Scientist: How does a small binder cover greasy side chains when charged ones lie all around them? That is the problem at this site on a DUF3783 domain-containing protein from Euryarchaeota, where leucines and phenylalanines sit among acidic and basic residues.

The target sequence is: MKKQKHIVIYGYNKEDVNKLIIFLENKLDVKLEIISASGKESFKIADILENSESTFFEEKEEKVVMFLDFLDEEIRYLLYNFSEINIPKPLFCVLTEHNIEWNFDKLIMDLKEERKHFEEKRKSESSC

The starting minibinder, 63 residues long, is: QSVEEEILSNRKEGSGLPSEIYQKYAEKILDVKENSSSKKKEIKEIVEEFLDLMDALYDYEDN

The predicted pose of the binder on its target:
């Protein structure tokens, strides 16, 4: 029996969303439920989760994948094998007690700042 | 600075997967320090796993 898993997706067109779904369901043997945040940037994540029936997918420069109920090993598998999907790498996050109250715009801003911070640290580590 | 020190000092409350990874690996390091006499080797392995995971999380894009 397949485990049911949920993710929030933002910034991918429908074709790329389908590629991600096929990859995850086949490799992890899960049934994937997609929640689209397209067009809901000013809504709280909690409200987006309550209105999860949208099939609207709009391509944006920044992509986000938020895991709701994935195991650590499932997340690691996707991270290590993401290049096989041939879609742009997103900003990854997990749902928490804190970010569920944020607007999705705030989530995107926070994720971009975290990426920038880590990239700056990686550059400074490579200096001798 | 050492990556170990960075992991232990940068446990941030945040939204992204990096924050969760920092917290998880800090807990692994602290557990080894409490329960192992062979700390250096085990901590090195934890740090290497952390770095591999962070590299997988972000495309490494040079100039």
């Amino acid at each position: 029996m397949k485990k049911q898993k949920h993710i929030v997706i933002y910034g991918y067109n429908k074709e790329d969303v389908n590629k991600l779904i096929i990859f995850l369901e086949n490799k992890l043997d899960v049934k994937l439920e997609i929640i689209s945040a397209s067009g809901k940037e000013s809504f709280k994540i909690a409200d987006i989760l309550e209105n999860s029936e949208s099939t609207f997918f709009e391509e944006k420069e920044e992509k986000v994948v938020m895991f709701l109920d994935f195991l650590d090993e499932e997340i690691r598998y996707l991270l290590y094998n993401f290049s096989e999907i041939n879609i742009p790498k997103p900003l990854f996050c997990v749902l928490t007690e804190h970010n569920i109250e944020w607007n999705f715009d705030k989530l995107i801003m926070d994720l971009k700042e975290e990426r920038k911070h880590f990239e700056e640290k990686r550059k400074s580590e490579s200096s001798c | 600075q050492s990556v170990e020190e960075e992991i232990l000092s940068n446990r941030k409350e945040g939204s992204g997967l990096p924050s969760e990874i920092y917290q998880k690996y800090a807990e692994k390091i602290l557990d080894v320090k409490e329960n192992s006499s062979s700390k250096k080797k085990e901590i090195k392995e934890i740090v290497e796993e952390f770095l591999d995971l962070m590299d997988a999380l972000y495309d490494y894009e040079d100039n």

Colleague: Burying nonpolar surface generally helps, while taking a charge out of water without giving it a partner is costly. Every structure and outcome here is a computed prediction, untested by experiment. At the start, the binder has no reliable placement on the target. Each mutant is built from, and compared with, the best design so far, the incumbent.

Scientist: What does E61Q do, in the binder's tail loop?

Colleague: Predicted binding is essentially unchanged, so the starting design stays. The amide removes a negative charge, but neither version docks convincingly, leaving no contacts to compare.

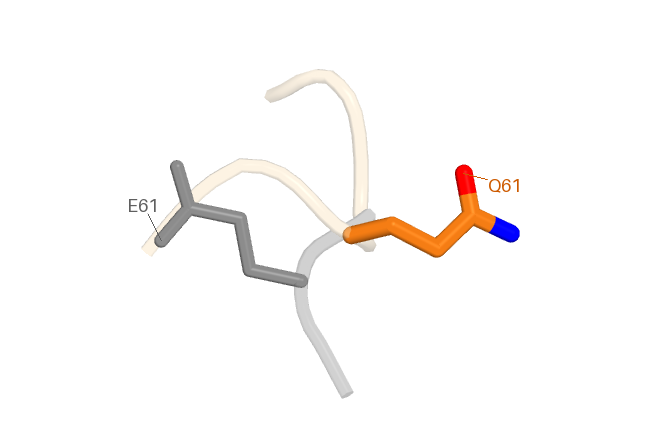
E61Q, with no target residue near enough to draw; close-ups show old side chains in gray, new ones in orange and target residues in blue. The close-ups each come from a single predicted structure, whose polar contacts are dashed; only those that persist from model to model count as bonds in the text.

Scientist: And N10G, in the first helix?

Colleague: It makes no real difference to predicted binding and is not kept. Glycine gives up the side chain and forms no consistent contact with the target.

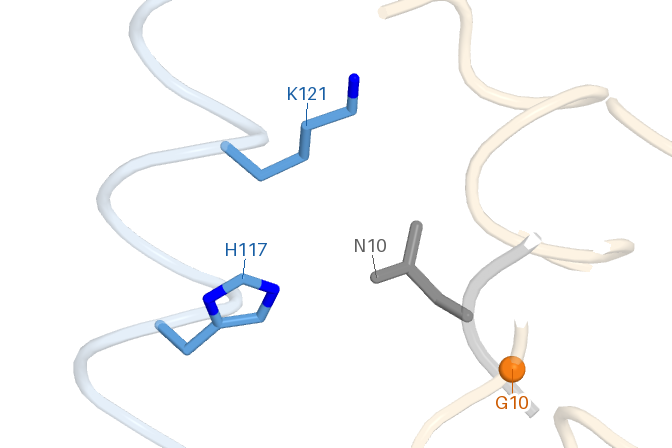
N10G, shown with target residues H117 and K121.

Scientist: What about E6Q in the first helix, with M54I and Y58H in the third?

Colleague: Predicted binding is reduced, and the mutant is dropped. It removes a charge, adds a branched side chain and shrinks an aromatic ring, but docking is uncertain before and after, so contacts cannot explain the loss.

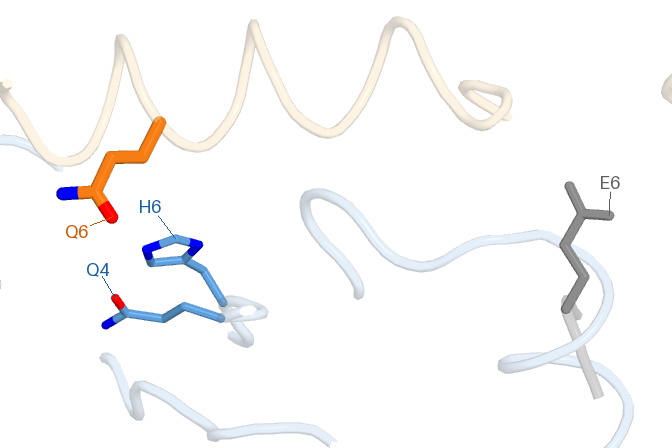
E6Q with target Q4 and H6, the old binder laid onto the new pose.

Scientist: How does E20Q fare, in the second helix?

Colleague: Predicted binding is greatly improved, making this the incumbent. The binder now takes up a defined position, with its Q20 resting against V94 on a target strand. Glutamine is about the size of glutamate but neutral, so a likely explanation is that it avoids the cost of holding a charge against a nonpolar side chain.

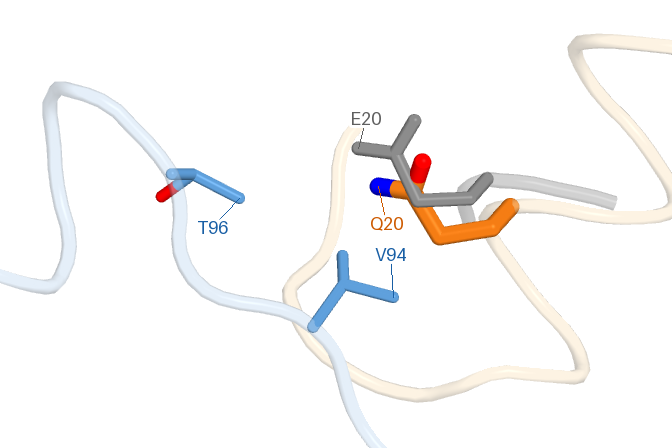
E20Q, shown with target V94 and T96.

Scientist: Further along that helix, what happens with K24A?

Colleague: The modelled interface deteriorates, so lysine stays. Binder K24 lies against target D72 and forms a salt bridge with it. Alanine, short and uncharged, keeps no hold on the target, which suggests that the pairing is useful.

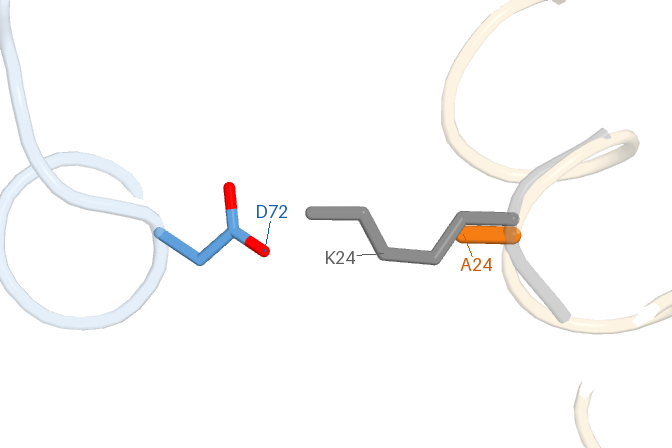
K24A, shown with target D72.

Scientist: And K12Q, in the loop between the first two helices?

Colleague: That is predicted to diminish binding, and it is set aside. Lysine only grazes target H117, and glutamine has no lasting contact. So faint a touch hardly explains the result.

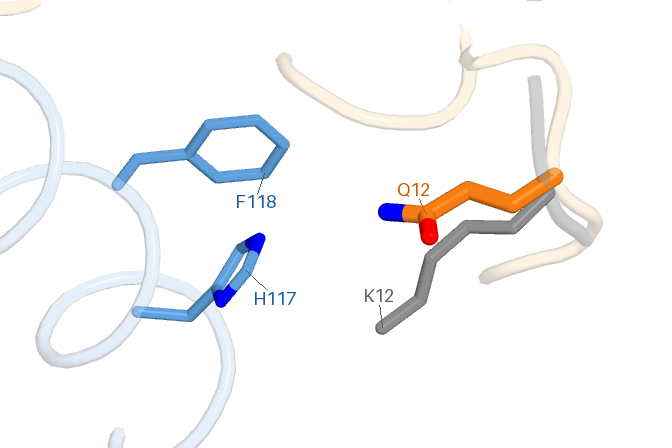
K12Q, shown with target H117 and F118.

Scientist: What about its neighbor, E13Y?

Colleague: Predicted binding is reduced, so E13 remains. The glutamate brushes target H98, whereas tyrosine finds no regular partner. Elsewhere, binder M54 comes against target F118, but binder N10 loses its hydrogen bond to target K121. The new packing may not repay what is lost.

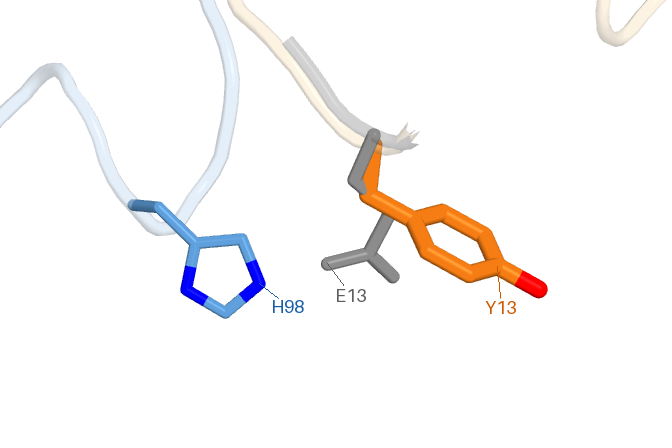
E13Y, shown with target H98.

Scientist: Suppose P18E and S19R in the second helix come with D59F in the third?

Colleague: The modelled interface deteriorates sharply, and the incumbent stands. Binder P18 lies against target E114 and F118, S19 hydrogen-bonds to E114 through both backbone and side chain, and D59 just reaches target K89. The mutant has no dependable docking position. Placing an acid near E114 while replacing its serine partner could be responsible, but the mutations cannot be separated.

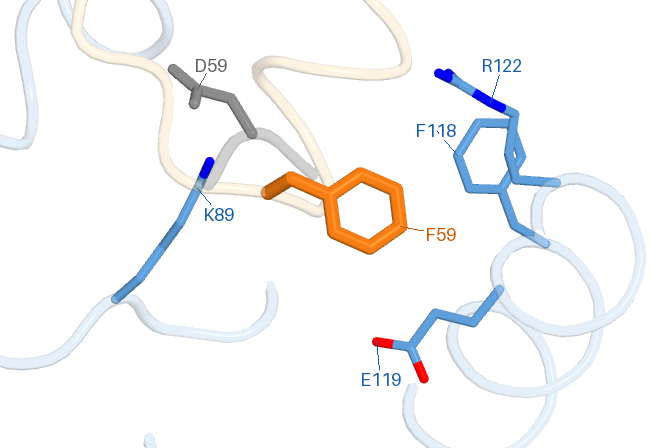
D59F, shown with target K89, F118, E119 and R122.

Scientist: What does P18K do alone?

Colleague: It is predicted to boost binding greatly, and joins E20Q in the incumbent. Lysine keeps the contact with target F118, though not proline's contact with E114. Other contacts shift too: binder Y25 gains a hydrogen bond to target D72, and binder L53 and A56 settle against target D72 and R76, respectively. Binder K24 loses its packing against D72, as do D52 and L53 against target Y80. Perhaps replacing the rigid proline lets the helices seat differently, while lysine's hydrocarbon stem still suits the aromatic ring.

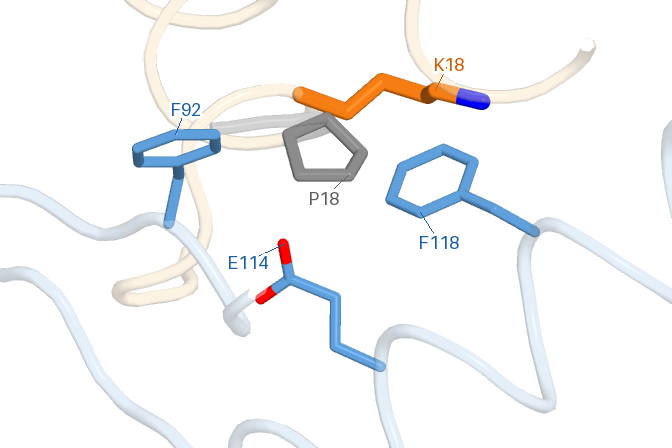
P18K, shown with target F92, E114 and F118.

Scientist: And D52S, in the third helix?

Colleague: Predicted binding holds about level, so the incumbent is retained. Aspartate and serine both merely skim target R76 and Y80, and the charge seems to matter little here.

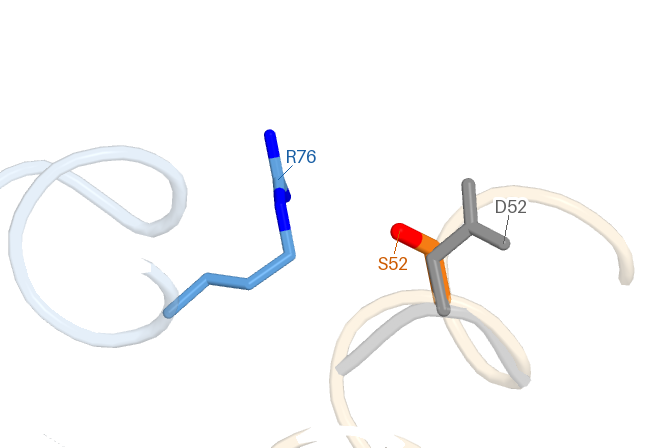
D52S, shown with target R76.

Scientist: What about Y60F, at the end of that helix?

Colleague: Again predicted binding is about the same, and the mutation is not adopted. Either ring nestles against target L79, F82, K89, P90 and F92, and the backbone hydrogen bond to K89 persists. Tyrosine's hydrogen bond to the P90 backbone disappears, suggesting that the hydroxyl is dispensable.

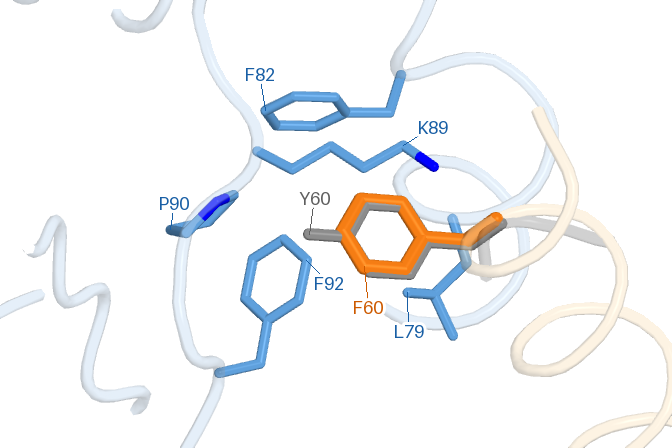
Y60F, shown with target L79, F82, K89, P90 and F92.

Scientist: How does K33R, in the second helix, do together with D52S and Y60A?

Colleague: The modelled interface improves, and all three are carried forward. Neither lysine nor arginine at binder position 33 engages the target consistently. S52 now hydrogen-bonds to target Y80. A60 still meets target L79, F82 and F92 but gives up K89 and P90.

Meanwhile, binder Y22 gains a hydrogen bond to target K121, the backbone of binder D59 bonds to K89, and binder E61 lies against target L91. The contacts that Y25, L53 and A56 gained with P18K are lost. A smaller residue at 60 may let the tail approach the target strand, but no single mutation can take the credit, and D52S alone is neutral.

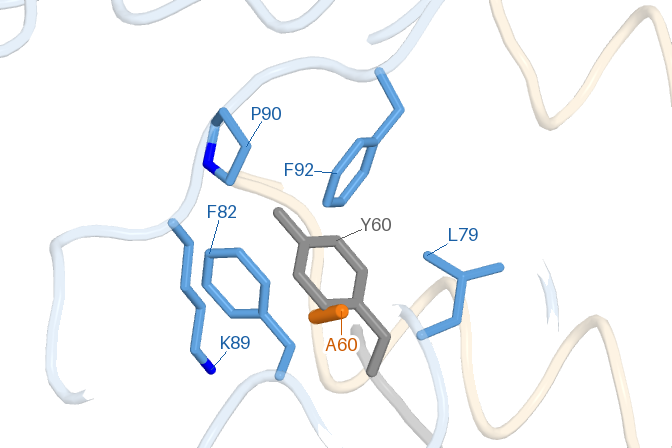
Y60A, shown with target L79, F82, K89, P90 and F92.

Scientist: Back in the first loop, what comes of S15F?

Colleague: Predicted binding is reduced, so serine stays. S15 pairs backbone to backbone with target V94 and hydrogen-bonds to target N99. Phenylalanine trades those bonds for packing against target T96, H98 and W102 and a backbone hydrogen bond to E114. The extra nonpolar contact apparently does not make up for well-placed polar bonds.

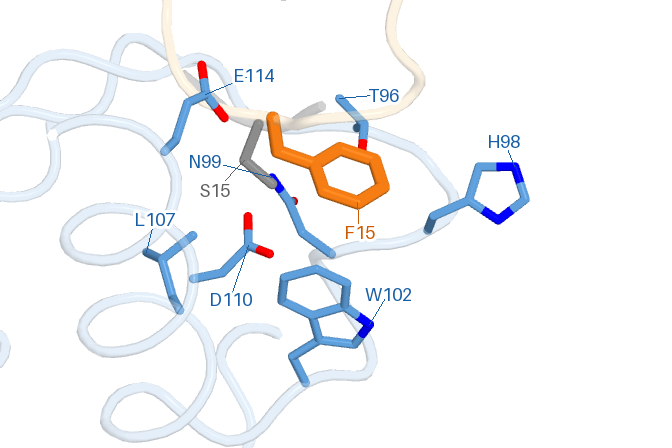
S15F, shown with target T96, H98, N99, W102 and E114.

Scientist: And L57H, D59S and E61Q, spanning the third helix and tail?

Colleague: Together they are predicted to diminish binding severely, and are discarded. In the incumbent, L57 touches target L79, the D59 backbone bonds to target K89, and E61 lies along target L91 and F92, hydrogen-bonding to the F92 backbone. The mutant cannot be placed reliably. A polar histidine facing leucine is one possible cause, though it is not tested alone.

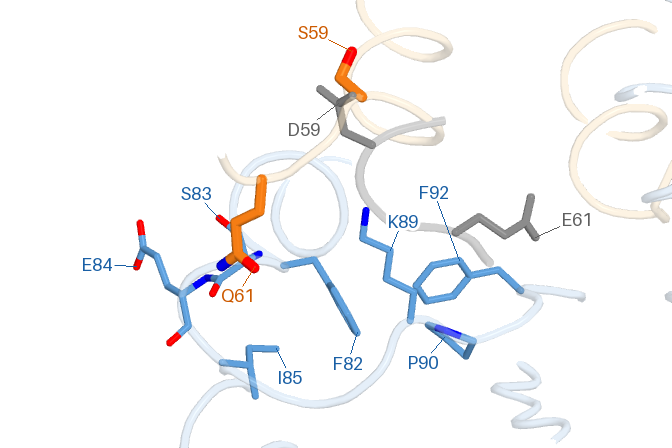
E61Q and D59S with target F82, K89, P90 and F92, the mutant laid onto the earlier design's pose.

Scientist: What does K12L do in the first loop?

Colleague: Predicted binding is effectively unchanged, and K12 stays. Lysine by now rests against target H117, which leucine only brushes. A positive charge therefore seems unnecessary here, and the contacts leave it unclear why glutamine fares worse in the earlier design.

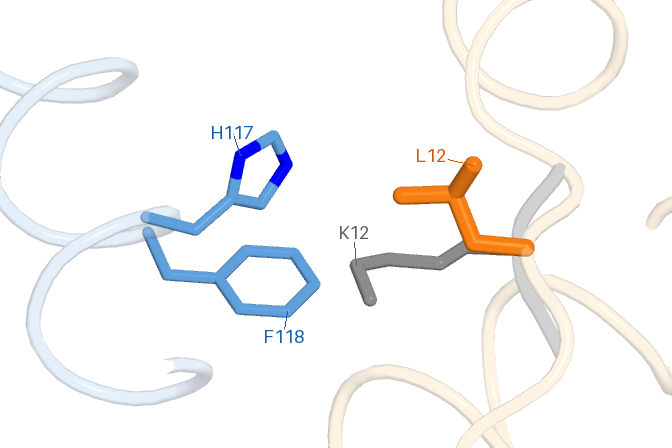
K12L, shown with target H117 and F118.

Scientist: What about Y22W in the second helix, with A60K and D62Y near the chain's end?

Colleague: Predicted binding is greatly reduced, so none is kept. Binder Y22 meets target F118 and hydrogen-bonds to K121, while A60 sits against the nonpolar L79, F82 and F92. Binder D62, although close to the like charge of target E62, lies against target K89 and P90, pairs with the P90 backbone and forms a salt bridge with R115. The mutant loses any clear placement. A bulkier ring, a charge in a greasy patch and a missing salt bridge could each contribute.

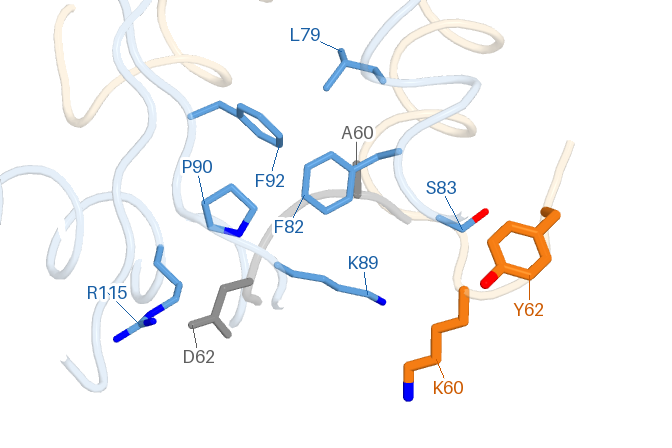
D62Y and A60K with target L79, F82, K89, P90, F92 and R115, the mutant laid onto the earlier design's pose.

Scientist: And the loop mutations K12S, S15H and E61Y together?

Colleague: The modelled interface deteriorates badly, leaving the incumbent in place. S12 loses touch with target H117. H15 leans on target W102 in place of serine's bonds to V94 and N99. Y61 contacts target F92 and F118 and bonds through its backbone to K89, but gives up L91 and the hydrogen bond to the F92 backbone.

Target K121 also loses its salt bridge with binder E6 and its contact with N10, and now lies near the like charge of binder K18. Hydrogen bonds form from binder Q20 to the V94 backbone and from Y25 to target D72, and E6 escapes the like charge of target E125, but these apparently do not compensate. The loss cannot be pinned on one mutation.

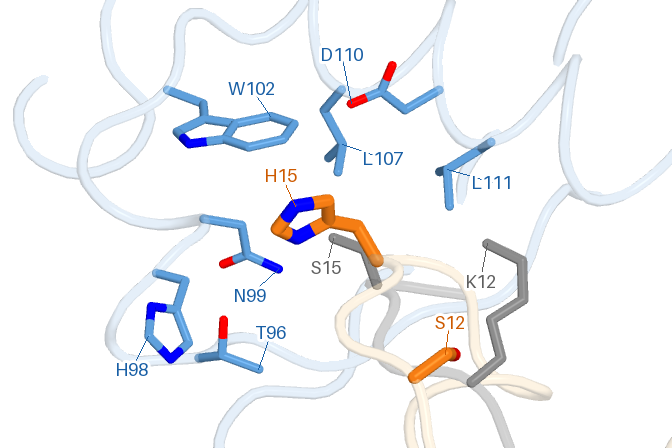
S15H and K12S, shown with target T96, H98, N99 and W102.

Scientist: What happens with S52L, in the third helix?

Colleague: Predicted binding is much reduced, and serine is retained. Its hydrogen bond to target Y80 gives way to a glancing contact from leucine. Binder L57 gains contact with target F92, but binder S19 loses its backbone hydrogen bond to target E114. Since aspartate and serine fare alike earlier without a bond to Y80, leucine's nonpolar bulk may matter as well as the missing hydroxyl.

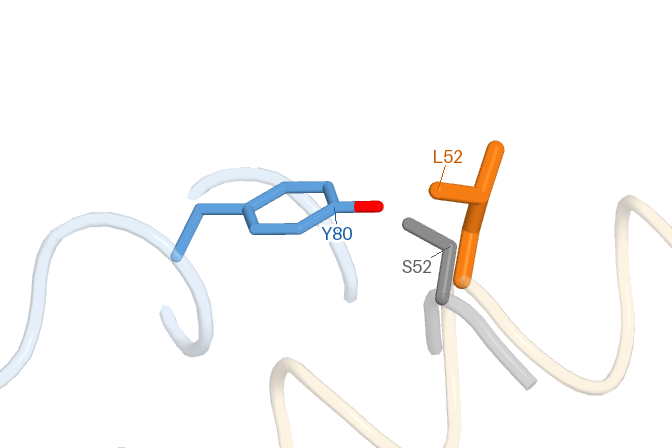
S52L, shown with target Y80.

Scientist: Which design comes out best overall?

Colleague: The one carrying P18K, E20Q, K33R, D52S and Y60A. Its predicted binding is greatly improved over the start, and its interface is modelled with confidence.

Its sequence is: QSVEEEILSNRKEGSGLKSQIYQKYAEKILDVRENSSSKKKEIKEIVEEFLSLMDALYDAEDN

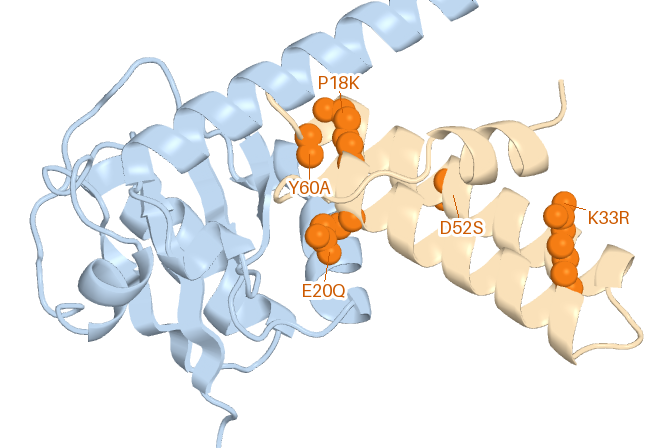
The final complex, with the target pale blue, the binder pale orange and side chains that differ from the start as orange spheres.

Scientist: So what does this target want from a binder?

Colleague: The predictions favor nonpolar contact bordered by matched polar groups. Binder L17, A56, L57 and A60 cover the patch around target L79, F82 and F92, and position 60 can be as small as alanine. The clearest gains come from neutral glutamine at 20 against target V94, and from lysine replacing proline at 18, which joins Y22 against target F118.

Around these, the predictions favor small hydrogen-bonding residues: binder S15, S19 and S52, facing target N99, E114 and Y80. Binder positions 15, 17 and 62 pair their backbones with target V94, F92 and P90. Salt bridges link binder E6, K24, E49 and D62 to target K121, D72, R76 and R115, respectively, though only K24 is tested alone.

They argue against an acid at 20, a large ring at 15, leucine at 52 and trimming K24 to alanine. Polar or charged residues at 57 and 60 also look risky, although that evidence comes only from combined mutations.